Interviewer: The target is the addiction module toxin RelE from the Microgenomates group: MFRISISPEAKSQLKSIKKRHQNAIKIVIDDLKENPYLGKPLGRELTGKYSYRVGIYRIIYKINKKDKTVQILTAGHRSSVYN

The starting nanobody, numbered sequentially along its chain, is: QVQLVESGGGLVQAGGSLRLSCAASGFTSSNRIVAWYRQAPGKEREWVAAISWRSGSTRYADSVKGRFTISRDNAKNTVYLQMNSLKPEDTAVYYCNVLELSPDGAPKDYWGQGTQVTVSA

Predicted structure:
């Protein structure tokens, strides 16, 4: 349904994650293609972006409705992705 | 109470087939990833295949693509791993894993006790 776009930063972060967790994150990304609104909407300086937890990791993304694209912005350890 | 019960392991000759089952109960959400892992003696645990319970989307390790198939039966709350063209290097204890997902809560990670698969030459 939606296409996926992965930022250079997110691609780099995924490479540094153990393969087991990369595969779980990739499956969650596949679920977001079907329904990108599964994640939690963020506020403050991250308004317009969404978050989805995968174990100790977190995906930050935004939704381009016109292009029907989910833009994965970061994908890394929860403690380092934001805050 | 969440319970995972694996079955279907056994001894088989190379080239043979087995079907593993992971029956799950006690889950309250369809938003979960079910995976099979395996561990051979002296090796680290290895991811084999996974399926999104919600969407049915699947992924496979390169070493099993084309030989193994993961599937689900929503009515039975059961995930299957059909293993064809088995090789001696497939010998391992196979574990079912469920990762429950939540957009706003800590995900929960559940493991079965494992089922032995032995492939003889």
């Amino acid at each position: 349904m939606f296409r996926i776009s992965i930022s250079p930063e997110a691609k780099s972060q995924l490479k540094s994650i153990k393969k087991r967790h990369q595969n779980a994150i990739k499956i969650v990304i596949d679920d977001l293609k079907e329904n990108p609104y599964l994640g939690k909407p963020l506020g403050r300086e991250l308004t317009g972006k969404y978050s989805y937890r995968v174990g100790i990791y977190r995906i930050i993304y935004k939704i381009n409705k016109k292009d029907k694209t989910v833009q994965i912005l970061t994908a890394g350890h929860r403690s380092s992705v934001y805050n | 109470q969440v319970q995972l019960v694996e079955s279907g392991g056994g001894l088989v000759q190379a080239g043979g087939s087995l079907r593993l089952s992971c029956a799950a109960s006690g889950f309250t959400s369809s938003n979960r990833i079910v995976a099979w892992y395996r561990q051979a003696p002296g090796k680290e645990r290895e991811w084999v295949a996974a399926i999104s319970w919600r969407s049915g989307s699947t992924r496979y390790a390169d070493s099993v693509k084309g030989r193994f198939t993961i599937s689900r039966d929503n009515a039975k709350n059961t995930v299957y791993l059909q293993m064809n063209s088995l090789k001696p290097e497939d010998t391992a204890v196979y574990y079912c894993n469920v990762l429950e997902l939540s957009p706003d809560g800590a995900p929960k990670d559940y493991w079965g006790q494992g089922t032995q698969v032995t492939v003889s030459a």

Designer: Every structure and every effect on binding here comes from computation, not measurement.

Interviewer: The first round makes Ile33Val in the binder's CDR1 and Ser55Gly in CDR2. What happens?

Designer: The modelled interface improves greatly, and this becomes the parent. The starting design has no reliable docking position, but now Val33 rests against target Ala24 and the Gly55 backbone hydrogen-bonds to target Asp31. Both side chains shrink, which may let the binder approach that helix, though neither swap can be credited alone.

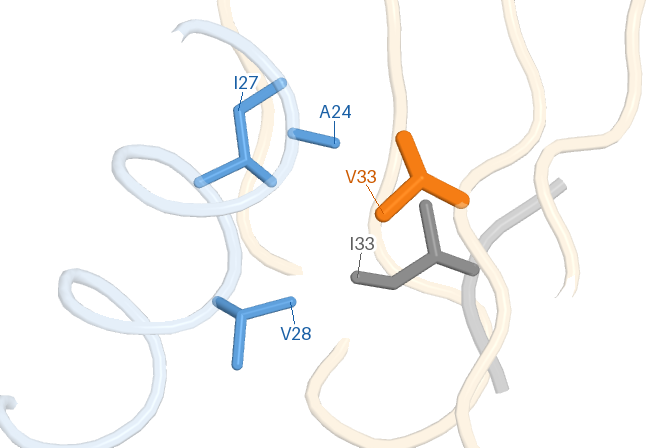
Ile33Val beside target Ala24, Ile27 and Val28, with the old side chain gray, the new one orange and target residues blue. Throughout, dashed lines are the polar contacts of just the one model drawn; the discussion ignores those that don't recur across predictions.

Interviewer: What about Arg54Val in CDR2 + Asp109Tyr in CDR3?

Designer: That is predicted to bind much more weakly. Binder Arg54 only grazes target Leu38 and Tyr52, and valine finds no lasting contact. Tyr109 lies against target Arg20, but gives up the aspartate's salt bridge to it. Losing that charge pairing is a plausible cost.

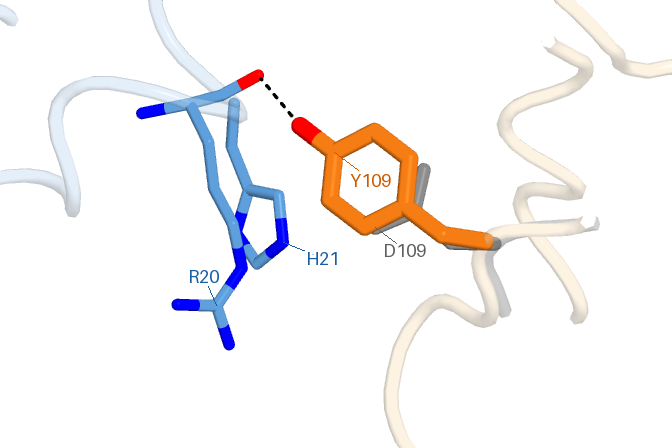
Asp109Tyr with target Arg20 and His21.

Interviewer: And Gly55Asn by itself?

Designer: It underperforms badly in silico. Asn55 hydrogen-bonds to target Asp31 and presses against it, but binder Asn31 and Ser57 lose their hydrogen bonds to the backbone of target Arg53 and Asp30, respectively. The added bulk seems to unsettle its neighbours.

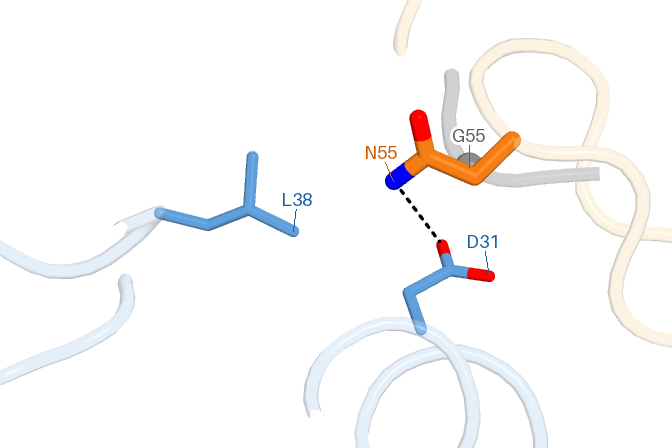
Gly55Asn with target Asp31 and Leu38.

Interviewer: How does Leu101Ser + Asp109Trp fare, both in CDR3?

Designer: The modelled interface deteriorates sharply. Leu101 lies on target Val54 and pairs backbone to backbone with target Gly55. Serine stays near both and reaches target Arg53, but offers little hydrophobic surface. Trp109 trades the salt bridge for packing on target His21. The binder shifts, gaining some CDR3 contacts while CDR2 loses hydrogen bonds to target Asp30 and Asp31.

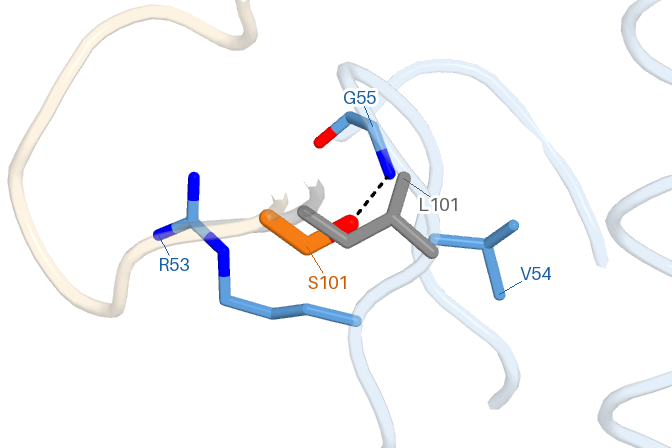
Leu101Ser with target Arg53, Val54 and Gly55, the old binder overlaid on the new pose.

Interviewer: Next is Ser52Tyr + Arg54Ser + Leu101Phe + Asp109Leu.

Designer: Predicted binding is far weaker. Tyr52 leans on target Val28 and Asp31 in place of the serine's hydrogen bond to Asp31, which Ser54 only brushes. Phe101 spreads over target Ala24, Val54 and Tyr57, and Leu109 meets target Arg20 without a salt bridge. Binder Asn31 and Ser57 again lose their hydrogen bonds. Extra packing apparently fails to repay the lost polar contacts.

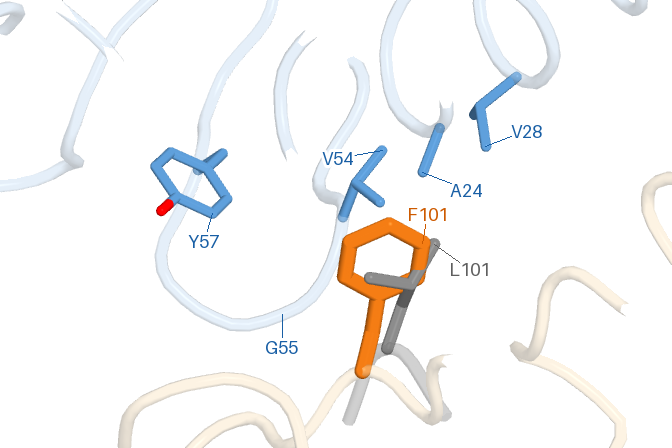
Leu101Phe with target Ala24, Val28, Val54, Gly55 and Tyr57.

Interviewer: What does Val33Asp + Ile51Pro do?

Designer: It underperforms severely in silico, with no dependable placement on the target. Aspartate brings a charge to where valine meets nonpolar target Ala24. Binder Ile51 hardly reaches target Ile27, but proline could distort the base of CDR2. Either might be responsible.

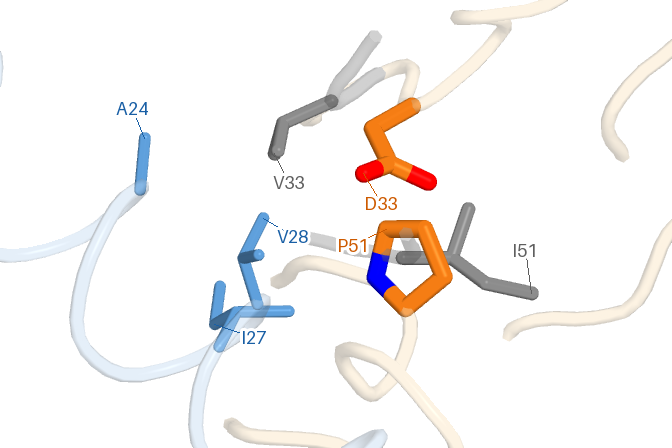
Val33Asp + Ile51Pro overlaid on the earlier pose, with target Ala24, Ile27 and Val28.

Interviewer: And Ala106Asp, in CDR3?

Designer: This one is predicted to bind more tightly and becomes the parent. Both alanine and aspartate merely skim target Ile56. The gains appear at binder Asp104, which forms a salt bridge with target Arg58 and hydrogen-bonds through its backbone to target Gly55 and Arg78. The swap probably acts indirectly, by changing how the loop sits.

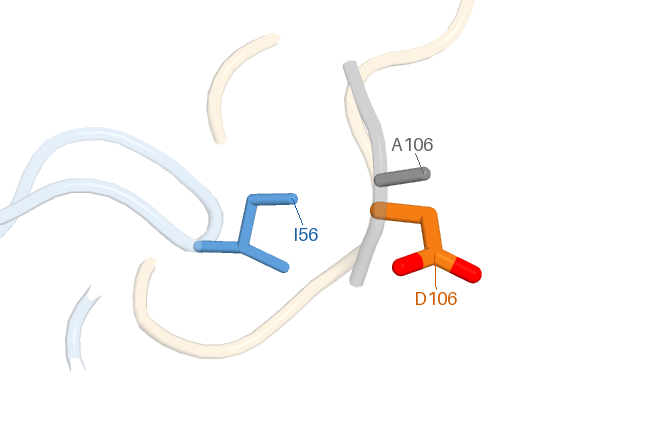
Ala106Asp beside target Ile56.

Interviewer: What comes of Ser52Thr + Arg54Asn + Arg59Tyr + Asp109Phe?

Designer: The modelled interface deteriorates drastically, leaving no credible complex. In the parent, Ser52 hydrogen-bonds to target Asp31 and Arg54 rests on target Leu38. Arg59 lies along target Lys26 and Ile27 and pairs with target Asp30, while Asp109 pairs with target Arg20. Removing the charges behind those salt bridges is a likely cause.

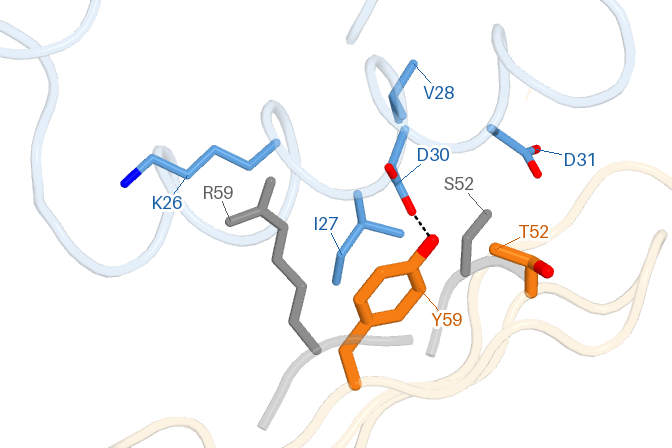
Arg59Tyr and Ser52Thr with target Lys26, Ile27, Val28, Asp30 and Asp31.

Interviewer: Then Arg32Tyr + Gly55Ser + Leu101Val + Asp109Glu?

Designer: It outperforms the parent in silico and takes its place. The binder settles into a shifted pose, where Val101 nestles against target Val28, Tyr52 and Val54, although leucine's backbone bond to target Gly55 is gone. The restored Ser55 hydrogen-bonds to target Asp31. Glu109 hydrogen-bonds to target His21 instead of pairing with Arg20, so that salt bridge is dispensable here. Position 32 has no stable contact before or after.

Binder Val33 also gains target Ile27, and Leu99 gains target Val54, while binder Asn31 loses its bond to target Arg53. A snugger hydrophobic centre may explain the improvement, but no swap is isolated.

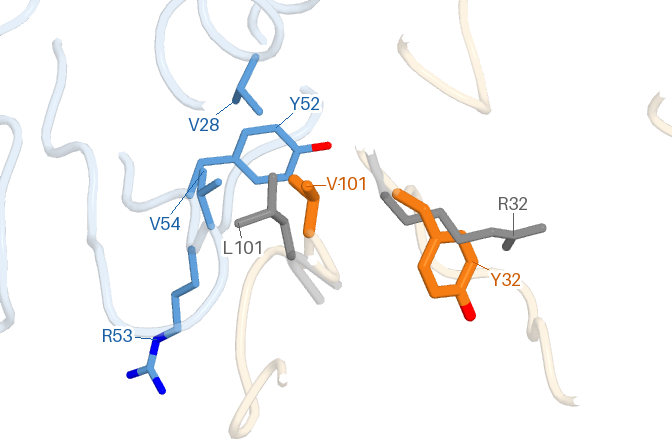
Leu101Val and Arg32Tyr with target Val28, Tyr52, Arg53 and Val54, the old binder overlaid on the new pose.

Interviewer: How about Pro107Asn, in CDR3?

Designer: The prediction is for much weaker binding. Asparagine sits on target Arg53 and Gly55 just as proline does, and binder Asp104 even gains a salt bridge with target Lys40. The contacts don't explain the drop. Perhaps proline's rigidity holds the loop in shape.

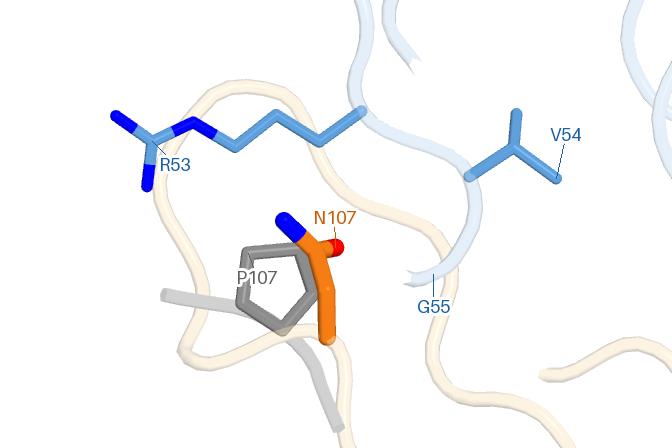
Pro107Asn with target Arg53, Val54 and Gly55.

Interviewer: And Ser55Thr + Ser102Glu?

Designer: The modelled interface deteriorates markedly. Thr55 keeps the hydrogen bond to target Asp31, and Glu102 still bonds to target Arg53 through its backbone. Yet binder Leu99, Val101 and Pro103 lose their packing on target Val54, Val28 and Gly39, respectively. Like asparagine, threonine may be too bulky at position 55, although the glutamate could also be to blame.

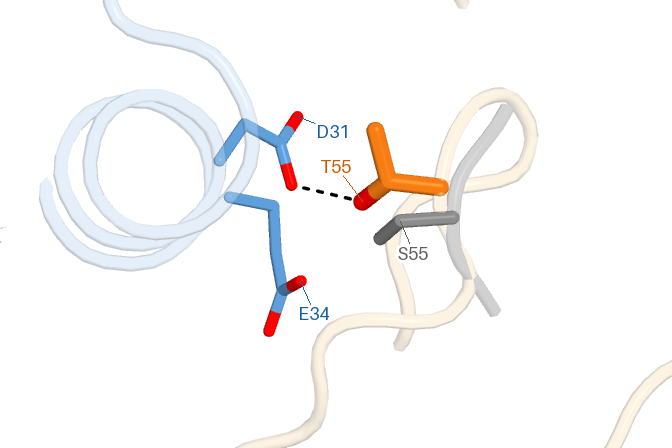
Ser55Thr with target Asp31 and Glu34.

Interviewer: What about Ser30Asp + Val101Leu + Gly105Pro + Lys108Arg?

Designer: In silico it underperforms heavily, and no trustworthy pose emerges. Binder Ser30 and Lys108 have little or no target contact to lose. Leucine changes the fit at position 101, but earlier parents accommodate it. Gly105 hydrogen-bonds to target Arg53 through its backbone, so proline, which restricts the backbone and lacks an amide hydrogen, is a natural suspect.

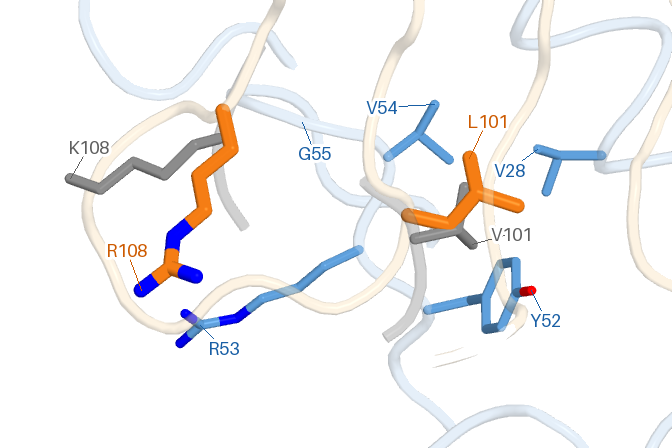
Val101Leu and Lys108Arg with target Val28, Tyr52, Arg53, Val54 and Gly55.

Interviewer: How does Ser57Gln + Glu100Arg turn out?

Designer: It is expected to bind far more weakly. Ser57 sits at the edge of the target helix, whereas glutamine reaches target Asp30 and hydrogen-bonds to Glu34. Arg100 preserves the backbone pairing with target Gly55, and binder Pro107 slips from target Arg53 to Ile56. Those contacts give no clear reason, though the charge reversal may be unwelcome near the target's arginines.

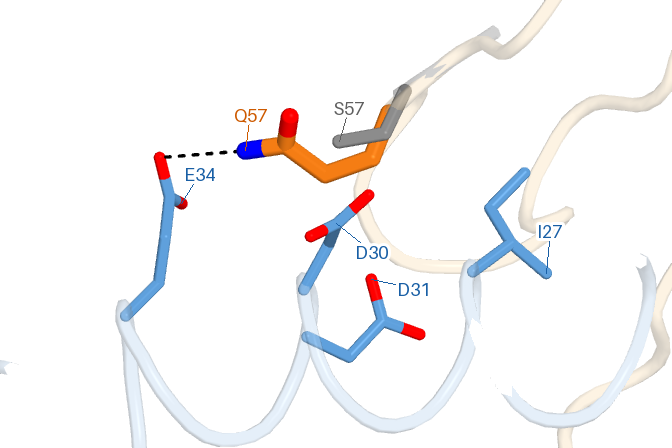
Ser57Gln with target Ile27, Asp30, Asp31 and Glu34.

Interviewer: And Val33Leu alone?

Designer: The modelled interface deteriorates so much that the binder has no convincing placement. Valine fits against target Ala24 and Ile27, and leucine is just one carbon larger. Since the starting design with isoleucine also fails to settle, the space seems too tight for the larger hydrophobic residues.

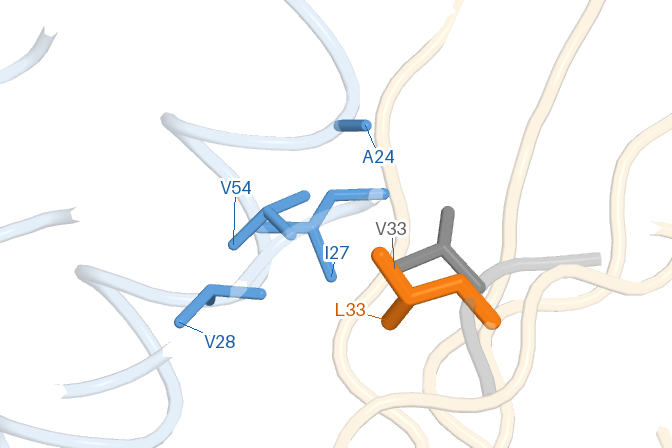
Val33Leu with target Ala24, Ile27, Val28 and Val54.

Interviewer: What happens with Asn31Asp + Leu99Ala + Pro103Asp + Glu109Leu?

Designer: It underperforms by a wide margin in silico, again without a reliable pose. The parent's Asn31 hydrogen-bonds to target Asp31, which an aspartate would probably repel. Alanine shrinks the side chain that covers target Val54 and Gly55. Asp103 removes the ring resting on target Gly39 and Lys40, and Leu109 cannot make glutamate's hydrogen bond to target His21. The blame can't be divided.

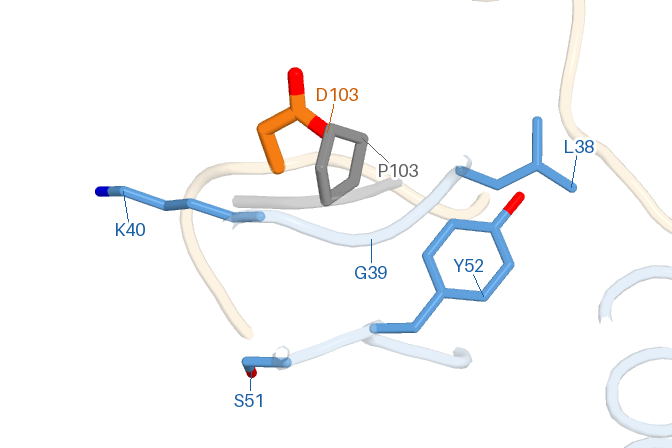
Pro103Asp overlaid on the earlier pose, with target Leu38, Gly39, Lys40, Ser51 and Tyr52.

Interviewer: And Val101Ile + Gly105Arg?

Designer: Predicted binding weakens substantially. Ile101 keeps target Val54 but loses Val28 and Tyr52. Arg105 only brushes target Ile56, without glycine's backbone bond to target Arg53, and binder Pro107 leaves that arginine too. Added bulk at either site could be displacing CDR3.

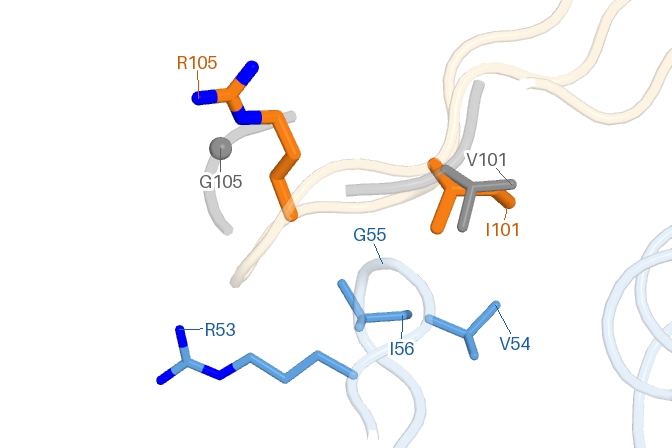
Val101Ile + Gly105Arg with target Arg53, Val54, Gly55 and Ile56, the old binder overlaid on the new pose.

Interviewer: What of Ser52Leu + Leu99Tyr + Glu100Asp + Pro103Val?

Designer: The modelled interface deteriorates considerably. Leu52 lies on target Ile27 and Asp31 but loses serine's hydrogen bond. Tyr99 moves from target Val54 and Gly55 to His21 and Ala24, Asp100 loses the backbone pairing with target Gly55, and Val103 leaves target Gly39 and Lys40. New polar contacts form along CDR3, but apparently don't compensate, especially as binder Val101 comes away from target Val28 and Tyr52.

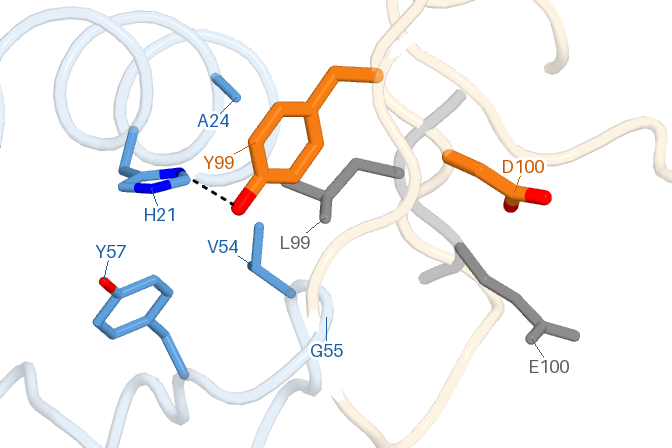
Leu99Tyr and Glu100Asp with target His21, Ala24, Val54, Gly55 and Tyr57.

Interviewer: And Thr58Ser, in CDR2?

Designer: Predicted binding is essentially unchanged, so the parent stays. Threonine only grazes target Ile27, and serine makes no persistent contact, while binder Ser57 gains a hydrogen bond to target Asp30. The methyl group seems to matter little.

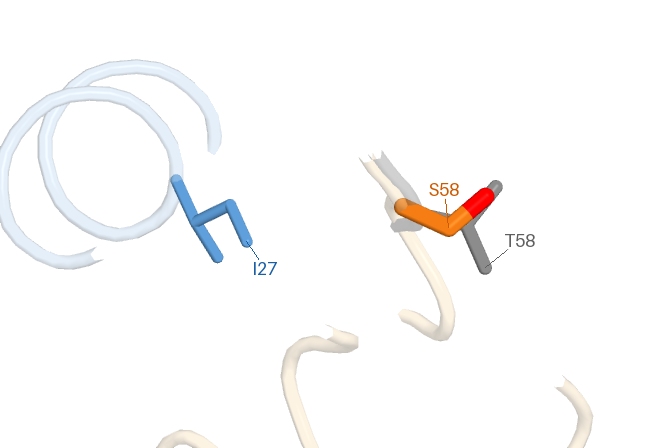
Thr58Ser beside target Ile27.

Interviewer: What does Ser52Gln + Thr58Lys + Ser102Pro + Asp104Ala do?

Designer: It underperforms dramatically in silico, with no believable docking position. Glutamine may be too long to reproduce Ser52's hydrogen bond to target Asp31, and proline could disrupt Ser102's backbone pairing with target Arg53. Binder Thr58 and Asp104 make only glancing contacts in this parent, so their swaps are less obvious suspects.

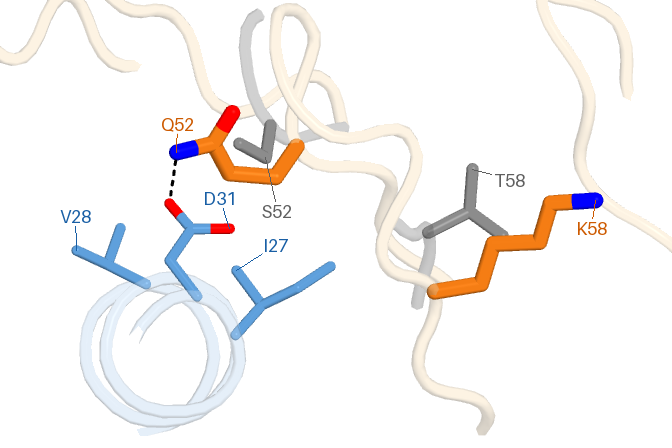
Ser52Gln and Thr58Lys with target Ile27, Val28 and Asp31.

Interviewer: Which design comes out best overall?

Designer: The one from round nine, which carries Arg32Tyr + Ile33Val + Leu101Val + Ala106Asp + Asp109Glu, with position 55 back to serine. Its modelled interface is confident and far better than that of the start. Its sequence is: QVQLVESGGGLVQAGGSLRLSCAASGFTSSNYVVAWYRQAPGKEREWVAAISWRSGSTRYADSVKGRFTISRDNAKNTVYLQMNSLKPEDTAVYYCNVLEVSPDGDPKEYWGQGTQVTVSA

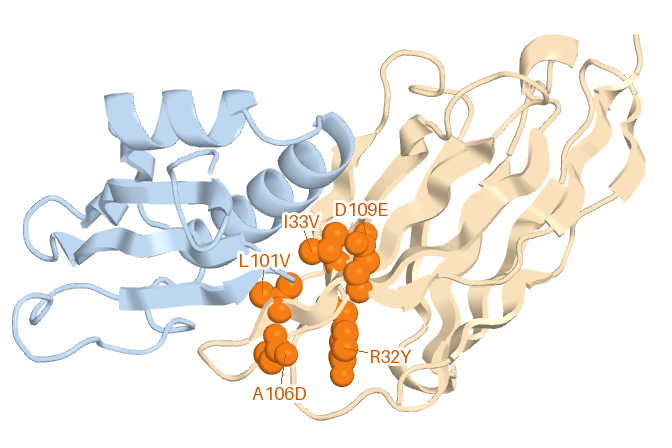
The final complex, with the target pale blue, the binder pale orange and side chains that differ from the start as orange spheres.

Interviewer: So what does this target want from a binder?

Designer: The predictions favor compact hydrophobic residues at the centre: binder Val33 against target Ala24 and Ile27, and Val101 against target Val28, Tyr52 and Val54, with Leu99 alongside. Around target Asp31, they favor small hydrogen-bonding side chains, namely binder Asn31, Ser52 and Ser55. Binder Arg59 supplies a positive charge for target Asp30, and Glu109 an acidic partner for target His21. Framework Tyr37 and Trp47 add aromatic packing on target Arg20 and Asn23.

They also favor a CDR3 whose backbone can bond to target Arg53 and Gly55 through binder Glu100, Ser102 and Gly105, with Pro103 and Pro107 kept and aspartate at 106.

Single swaps argue against leucine at 33, asparagine at 55 and replacing Pro107 with asparagine. Combined swaps suggest, less firmly, avoiding bulk at 52, proline at 102 or 105, and uncharged residues at 59 or 109. Added contacts often accompany weaker predicted binding here, so preserving the close fit appears to matter more than reaching farther.